Side-chain substitutions in a nanobody modelled against a GAF domain

A tryptophan on one helix marks the site considered here, with a leucine a turn away and charged residues and loops around them. The target is a GAF domain-containing protein from Thermoanaerobacteraceae, and the binder is a nanobody of 112 residues. All structures and binding outcomes below are computational estimates, and none has been measured.

Target sequence: MDKIVKFETHKGLFEQSWGRCLKRGLTPDKKLVALNNVKIVEDSKRYSLIKAFRKSIKDLKDINDFKNFMFLLTDKEGVILELNLPHADIDFYLKKGMVLKEEIAGTNAVSLAIREKNIAVVRKEQHYIEDLKRLNCTAGPIFDKEGNLIGIVDISSENEFNDNLVAVVFLLARYI

Starting nanobody sequence: EVQLVESGGGLVQAGGSLRLSCVASGIIVEKSFLAWYRQPPGNERDWVATIYKEDTLYADSVKGRFTVSRDNAKNTLYLQMNSLEPEDTATYYCWDMMRSIWGQGTLVTVSS

Predicted structure:
Amino acid sequence: MDKIVKFETHKGLFEQSWGRCLKRGLTPDKKLVALNNVKIVEDSKRYSLIKAFRKSIKDLKDINDFKNFMFLLTDKEGVILELNLPHADIDFYLKKGMVLKEEIAGTNAVSLAIREKNIAVVRKEQHYIEDLKRLNCTAGPIFDKEGNLIGIVDISSENEFNDNLVAVVFLLARYI
Amino acid sequence: EVQLVESGGGLVQAGGSLRLSCVASGIIVEKSFLAWYRQPPGNERDWVATIYKEDTLYADSVKGRFTVSRDNAKNTLYLQMNSLEPEDTATYYCWDMMRSIWGQGTLVTVSS
């Protein structure tokens, strides 16, 4: 097999996204607020998606140790439904009920994956809001059988990552 | 090679003014997403202001006192700082968002 193709989110997409954030008046020091669990639980589609995510992450971790990576799942609106942290004591800032859509959290891998309906890689300083600039994130869209976007899966870390994460996200999103 | 070089820092009395410059090479300031950040002594870097094309945005703490601008002919970004307060004491950095490049910083000290 040839080398895995290096993936970079297209630079024009960053410029467009940052431009929208700036014009909207979203400040880089914005602090995200988590929605309460009652709102998350009211949607049965979200429940089914969460169950599939949990199983998929368990199966993946049975094969490979991703000990420095957080996995997260959002619905199609970027609401964080579930996180799988590498360690119980790690605080990656992100929590269930936070909203990662561009209008709320600015440019991030989830927001670009939603808008582009494709894999997005956003590293460190490429994030719009300050609190996300500590993370390297790779996100991919999850589609139902009819091709409708139903959620986003994301792999994140504070440290360096490798280009194989794009392939992992691609397969994980299809497996879910 | 892309470089950002800040200058214009110094000691100033409270209520005074300073203008910081960030001379860029290897990028076109007019077409770049640029920002000013500051790092108070012993603290983390804080966002101050952003400029892209005709749009600007400011942190609440500096609104009305600071103005970001640029001179495209000189490929230079400016931060005009008025009504300075001791809390504005910090090392000021310019930053290119697209390339994730920082300048070396210029120290501003505001005495009471």

Residues are numbered sequentially along each chain, without an antibody numbering scheme. In the starting model, Phe33 of the binder's CDR1 loop lies against target Trp18 and Leu22. CDR2 covers target Gly19, Leu22 and the following loop, and its Asp55 forms a salt bridge with target Lys23. CDR3 reaches target Lys11, Glu15, Trp18 and Glu125. From the framework, Trp47 rests on target Thr27 and Pro28, and Tyr37 hydrogen-bonds to target Glu130. Each trial alters the best design so far, called the reference.

In trial 1, serine in place of Thr50 in CDR2 is predicted to enhance affinity greatly over the starting design. Threonine packs against target Leu22, whereas serine, a methyl group smaller, only grazes it. Elsewhere, binder Tyr37 gains a hydrogen bond to target Lys133, and binder Met98 reaches target Phe7. Removing the methyl may let the surfaces settle together more comfortably. Ser50 is carried forward.

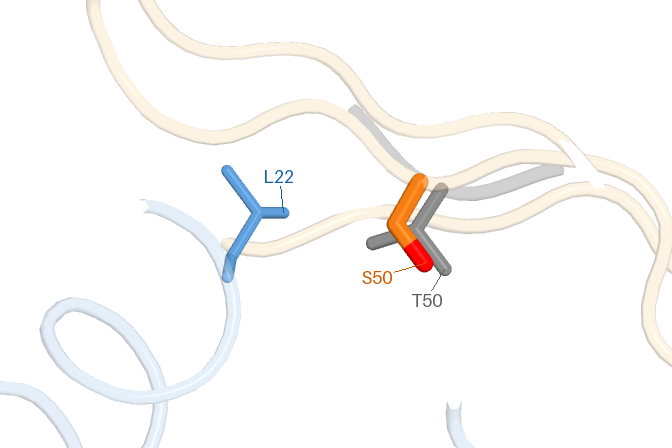
Serine in place of Thr50 near target Leu22, with the old side chain gray, the new one orange and target residues blue. Only one of the repeated predictions is pictured each time, with dashes for its possible hydrogen bonds; some don't hold up in repeat predictions, and the text doesn't count them.

Trial 2 combines tyrosine in place of Phe33, aspartate in place of Thr56 and leucine in place of Ser100, and predicted affinity is compromised. Tyr33 keeps the contacts with target Trp18 and Leu22, Asp56 remains peripheral, and Leu100 in CDR3 now leans on target Glu125. Binder Asp55 loses target Lys23, and Met98 loses target Phe7. No single substitution can be blamed, and all are dropped.

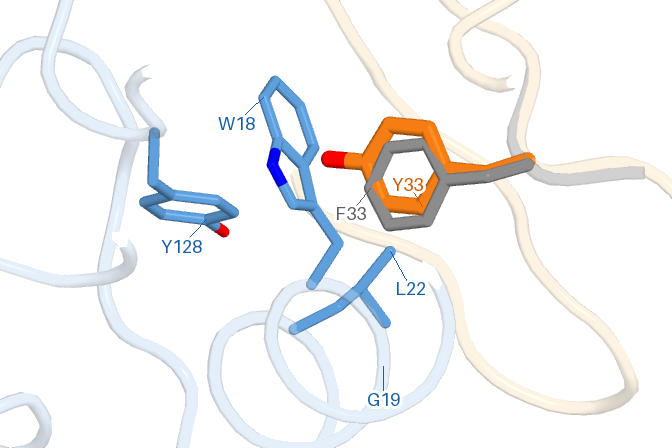
Tyrosine in place of Phe33, with target Trp18, Gly19, Leu22 and Tyr128.

In trial 3, tyrosine in place of Asp55 is expected to leave the nanobody a much weaker binder. The ring touches target Leu22 and Lys23, as the aspartate does, while binder Met98 slips off target Phe7. A likely cost is the loss of negative charge beside the lysine, even though the reference shows only packing there. Asp55 stays.

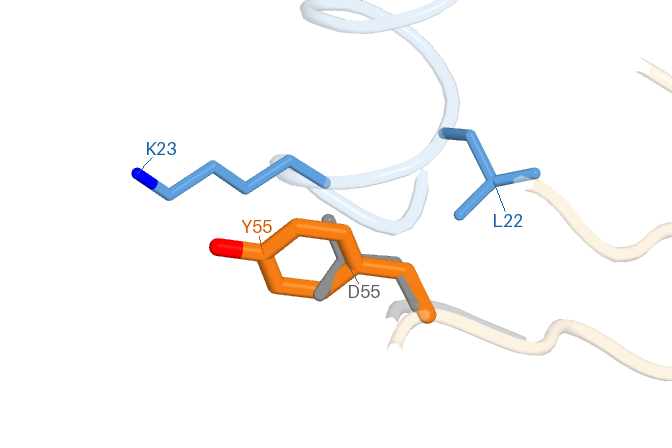
Tyrosine in place of Asp55, with target Leu22 and Lys23.

With tryptophan in place of Tyr52 in trial 4, predicted binding goes down. Both CDR2 rings lie against target Glu15 and Gly19, where the absence of a side chain on glycine lets a flat ring approach the helix. CDR3 contacts shift, however: Trp95 leaves target Trp18, and Met97 trades target Glu15 for Tyr128. The larger ring may disturb the neighbouring loop, and tyrosine is retained.

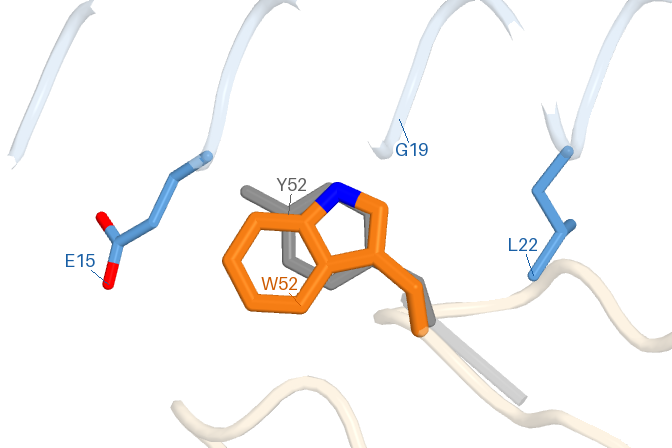
Tryptophan in place of Tyr52, with target Glu15, Gly19 and Leu22.

In trial 5, computed affinity following asparagine in place of Lys31 decreases from that of the reference. Either side chain at this CDR1 position hardly reaches target Glu15, yet binder Tyr52 and Met97 both lose that glutamate, while Trp95 and Ser100 gain target Glu125. The lysine may offer a longer-range attraction to Glu15, and it is kept.

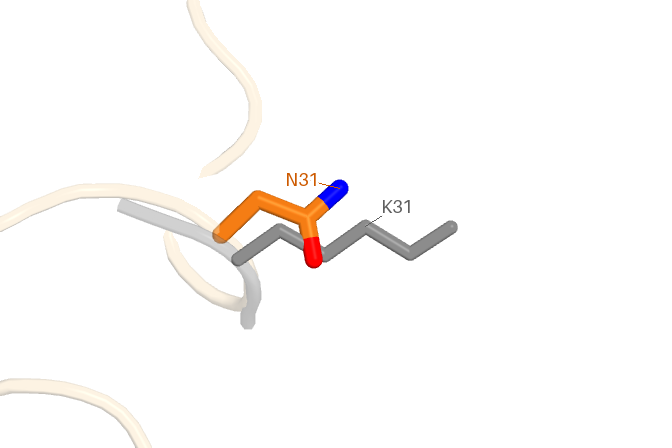
Asparagine in place of Lys31, with no target residue close enough to be drawn.

In trial 6, serine in place of Ile51 is predicted to reduce affinity. Both residues only brush target Leu22, and the sole change is that binder Met98 leaves target Phe7. The contacts explain little, though isoleucine may support CDR2 from within the nanobody. Ile51 remains.

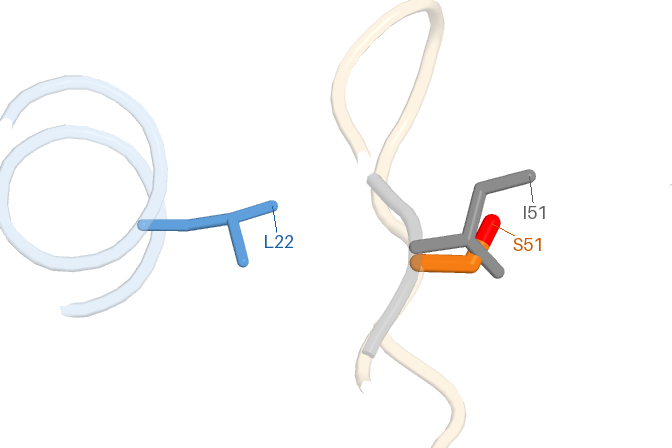
Serine in place of Ile51, with target Leu22.

For valine in place of Thr56, in trial 7, the modelled affinity is diminished. Threonine skims target Leu22, valine makes no consistent contact, and binder Met98 again loses target Phe7. Exchanging a hydroxyl for a methyl at this edge of CDR2 has no clear interface explanation for its cost. Threonine is retained.

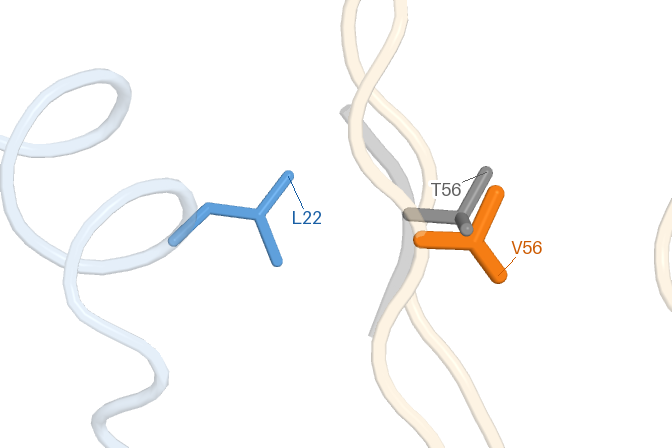
Valine in place of Thr56, with target Leu22.

In trial 8, lysine in place of Met98 is expected to make the nanobody about as good a binder as the reference. Methionine spreads across target Phe7, Lys11 and Glu15, whereas lysine keeps only Glu15 and forms a salt bridge with it. The charge pair may offset the lost packing. The result also cautions against blaming the earlier declines on Phe7 alone. The reference is unchanged.

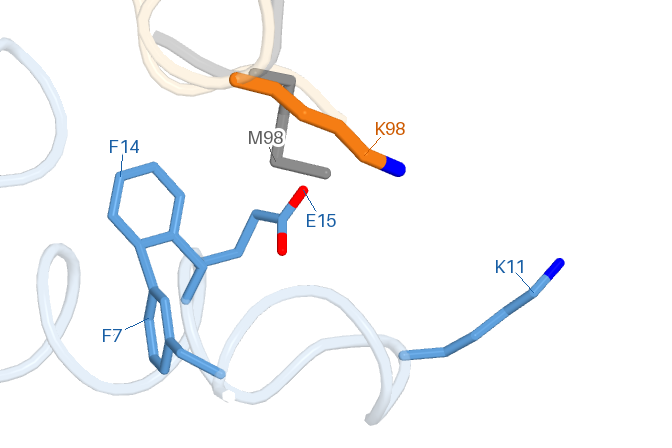
Lysine in place of Met98, with target Phe7, Lys11, Phe14 and Glu15.

With alanine in place of Asp55 in trial 9, predicted binding falls sharply. The aspartate lies against target Leu22 and Lys23, but the variant cannot be placed reliably on the target, so its contacts are unknown. Since both a small and a large neutral residue fare badly here, charge seems a better explanation than size. Asp55 is kept.

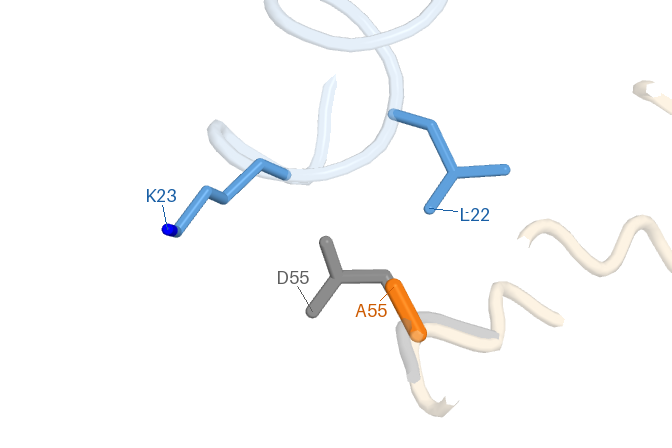
Alanine in place of Asp55, with the variant laid onto the earlier pose beside target Leu22 and Lys23.

In trial 10, modelled affinity after methionine in place of Phe33 decreases steeply. Methionine still touches target Trp18 and Leu22, but binder Leu57 loses target Thr27 and Met97 loses target Glu15. A flexible chain probably fills this hydrophobic patch less well than a rigid ring. Phe33 stays.

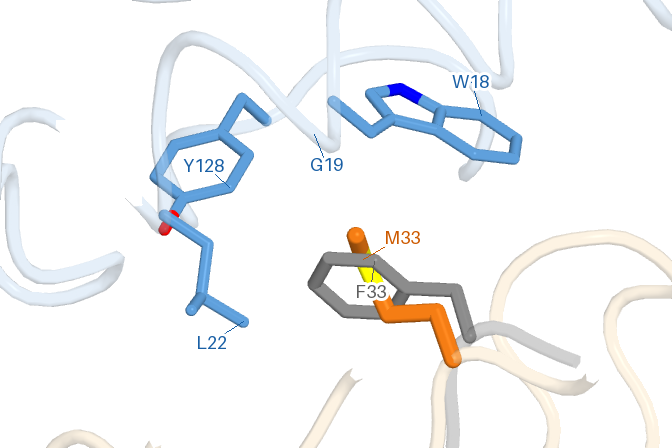
Methionine in place of Phe33, with target Trp18, Gly19, Leu22 and Tyr128.

In trial 11, leucine in place of Tyr52, asparagine in place of Asp55 and valine in place of Met97 are together predicted to reduce affinity greatly. The nanobody moves to another surface, and all three positions leave the helix that carries target Trp18. Leu52 meets target Asp59, Leu60, Ile63 and Tyr175, Asn55 hydrogen-bonds to target Asp59 and Tyr175, and Val97 meets target Val168 and Leu171. The move more plausibly reflects loss of the original fit than a useful second site, and the set is discarded.

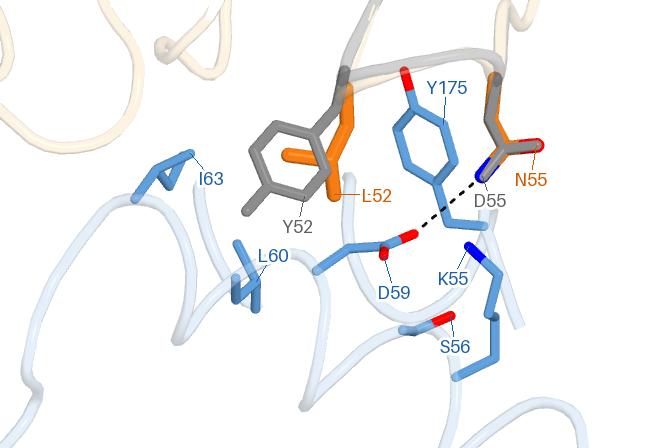
Leucine in place of Tyr52 and asparagine in place of Asp55, with the old binder laid onto the new pose near target Asp59, Leu60, Ile63 and Tyr175.

Trial 12 brings proline in place of Asp55, phenylalanine in place of Leu57 and arginine in place of Ser100, and predicted affinity is severely compromised. In the reference, Leu57 lies across target Leu22, Gly25 and Thr27, but the variant has no dependable binding arrangement to compare. Removing Asp55 could suffice, judging by the single substitutions there, although the effects cannot be separated. None is kept.

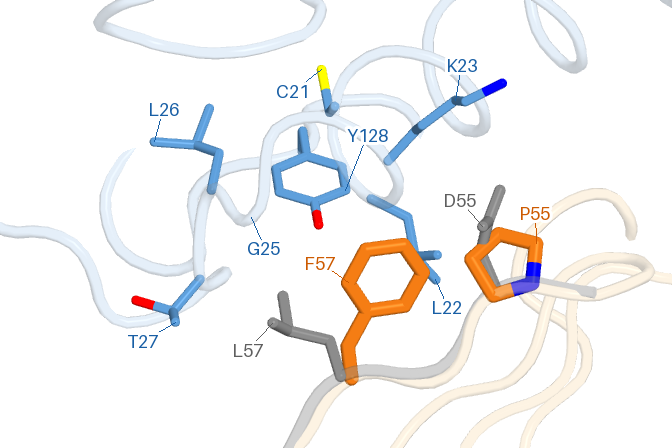
Phenylalanine in place of Leu57 and proline in place of Asp55, with the variant laid onto the earlier pose near target Leu22, Lys23, Gly25 and Thr27.

In trial 13, glutamate in place of Lys53, arginine in place of Met97 and proline in place of Met98 are expected to make the nanobody a stronger binder. Position 53 in CDR2 has no stable target contact before or after. Met97 touches target Glu15 and Trp18, whereas Arg97 lies against Trp18 and Tyr128 and hydrogen-bonds to the backbone of target Glu125 and His127. Pro98 rests on target Trp18, giving up methionine's contacts with Phe7, Lys11 and Glu15. Arginine suits a space lined by aromatic rings and backbone carbonyls, which may outweigh the like charge of nearby target Lys133, but its contribution is not isolated. All three substitutions enter the reference.

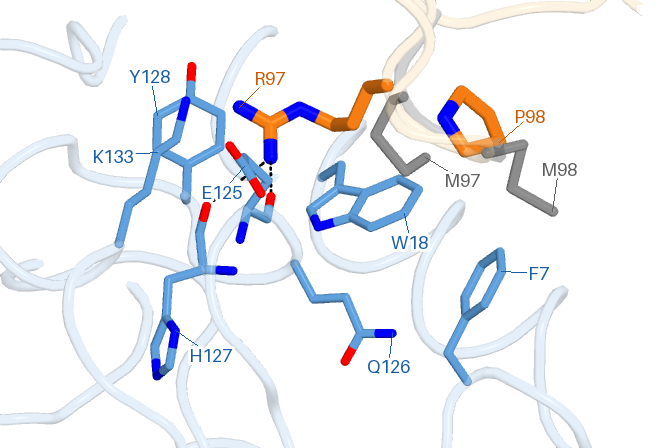
Arginine in place of Met97 and proline in place of Met98, with target Trp18, Glu125, His127, Tyr128 and Lys133.

With methionine in place of Pro98 in trial 14, predicted binding stays about level. Methionine keeps target Trp18 and adds Glu15, without evident benefit. Proline therefore seems unnecessary for the preceding gain, which points to Arg97, Glu53 or both. The reference keeps Pro98.

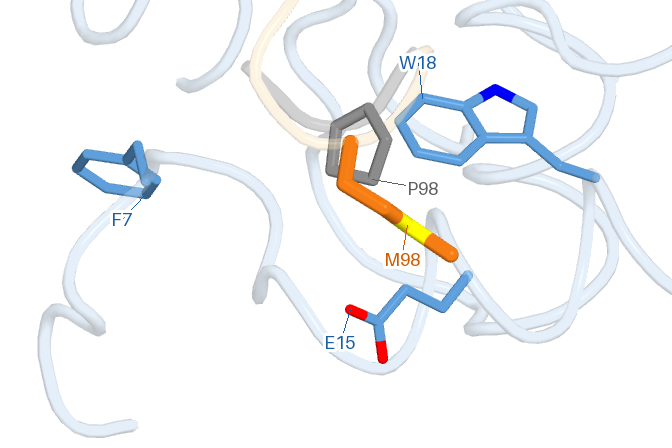
Methionine in place of Pro98, with target Phe7, Glu15 and Trp18.

In trial 15, computed affinity following methionine in place of Phe33, arginine in place of Trp95 and leucine in place of Arg97 decreases greatly. Met33 still meets target Trp18 and Leu22. Arg95 replaces packing on target Glu125 with a salt bridge, but sits near the positive target Lys133. Leu97 keeps target Trp18 while losing Tyr128 and the backbone hydrogen bonds. Met33 is already unfavorable alone, so the cost of the CDR3 substitutions is uncertain. The set is dropped.

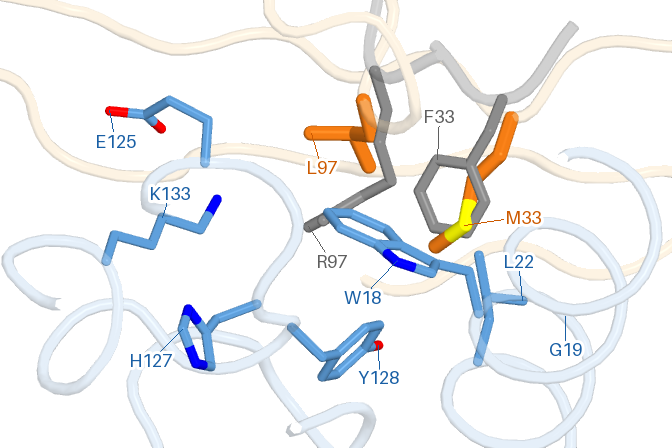
Leucine in place of Arg97 and methionine in place of Phe33, with target Trp18, Leu22, Glu125, His127 and Tyr128.

In trial 16, proline in place of Phe33, isoleucine in place of Leu57 and valine in place of Pro98 are predicted to reduce affinity greatly. Pro33 loses target Leu22 and scarcely reaches Trp18. Ile57 shifts from target Gly25 and Thr27 to Leu22, and Val98 from target Trp18 to Glu15. Thinner cover over the tryptophan is a plausible cause, though untested on its own. The reference stands.

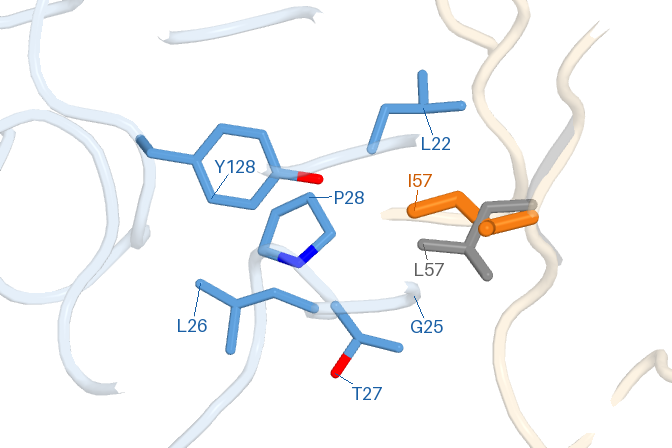
Isoleucine in place of Leu57, with target Leu22, Gly25 and Thr27.

Trial 17 combines tyrosine in place of Ser50, leucine in place of Ile51 and proline in place of Leu57, and modelled affinity is heavily compromised. Tyr50 reaches target Leu22, Pro28 and Tyr128, Leu51 loses its faint touch on Leu22, and Pro57 leaves target Gly25 and Thr27 for Leu22. Binder Glu53 and Asp55 gain salt bridges to target Lys23, and binder Trp102 hydrogen-bonds to target Glu125. These additions do not rescue the design, perhaps because of crowding at position 50 or a distorted CDR2. Nothing is carried forward.

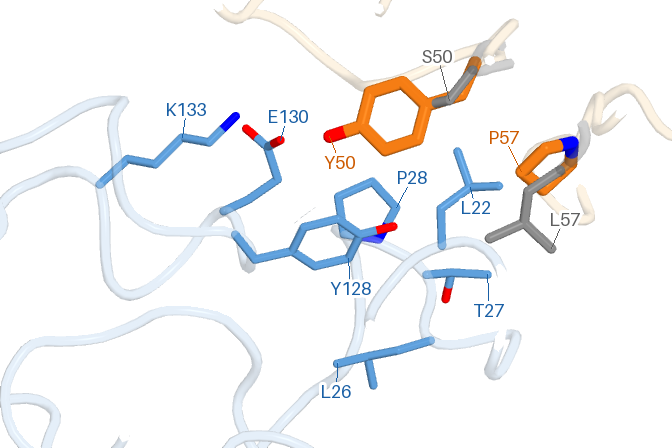
Proline in place of Leu57 and tyrosine in place of Ser50, with target Leu22, Thr27, Pro28 and Tyr128.

In trial 18, valine in place of Ser50 is expected to leave the nanobody a weaker binder. Both side chains only graze target Leu22, and binder Trp47 gains target Asp29, so the contacts do not account for the decline. Valine and threonine both branch next to the backbone and both trail serine, suggesting a preference for a small, unbranched residue. Ser50 is retained.

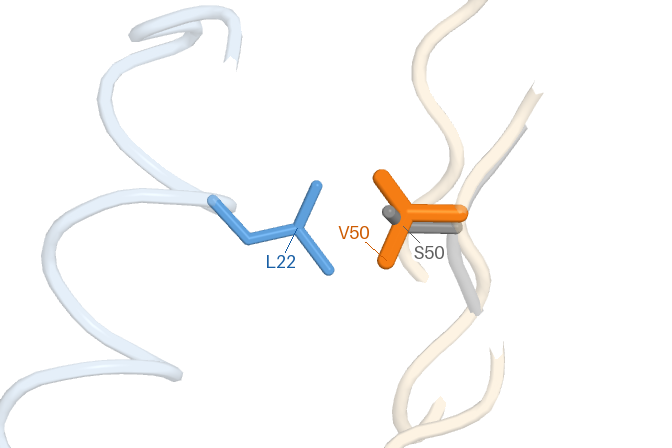
Valine in place of Ser50, with target Leu22.

The best design overall is that of trial 13, carrying Ser50, Glu53, Arg97 and Pro98. Its interface is modelled with confidence, and it is predicted to bind far better than the starting nanobody.

Final nanobody sequence: EVQLVESGGGLVQAGGSLRLSCVASGIIVEKSFLAWYRQPPGNERDWVASIYEEDTLYADSVKGRFTVSRDNAKNTLYLQMNSLEPEDTATYYCWDRPRSIWGQGTLVTVSS

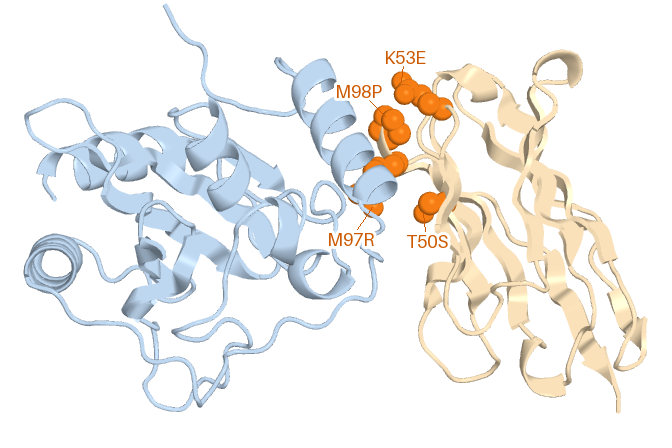
The whole final complex, with the target pale blue, the binder pale orange and side chains that differ from the start as orange spheres.

For this target, the predictions favor a phenylalanine ring at binder position 33 against target Trp18 and Leu22, a small serine at 50, tyrosine at 52 over target Gly19, and an acidic residue at 55 beside target Lys23. They favor arginine at 97, reaching the target's aromatic rings and loop backbone, although its benefit is shown only in company with Glu53. Binder Tyr37, Trp47, Leu57 and Trp95 complete the modelled interface, but none is varied alone. Position 98 is tolerant, with lysine and proline each comparable to methionine. The predictions weigh against removing the ring at 33 or the charge at 55, enlarging positions 50 or 52, and assuming that Lys31, Ile51 and Thr56 are free to change because they make little contact.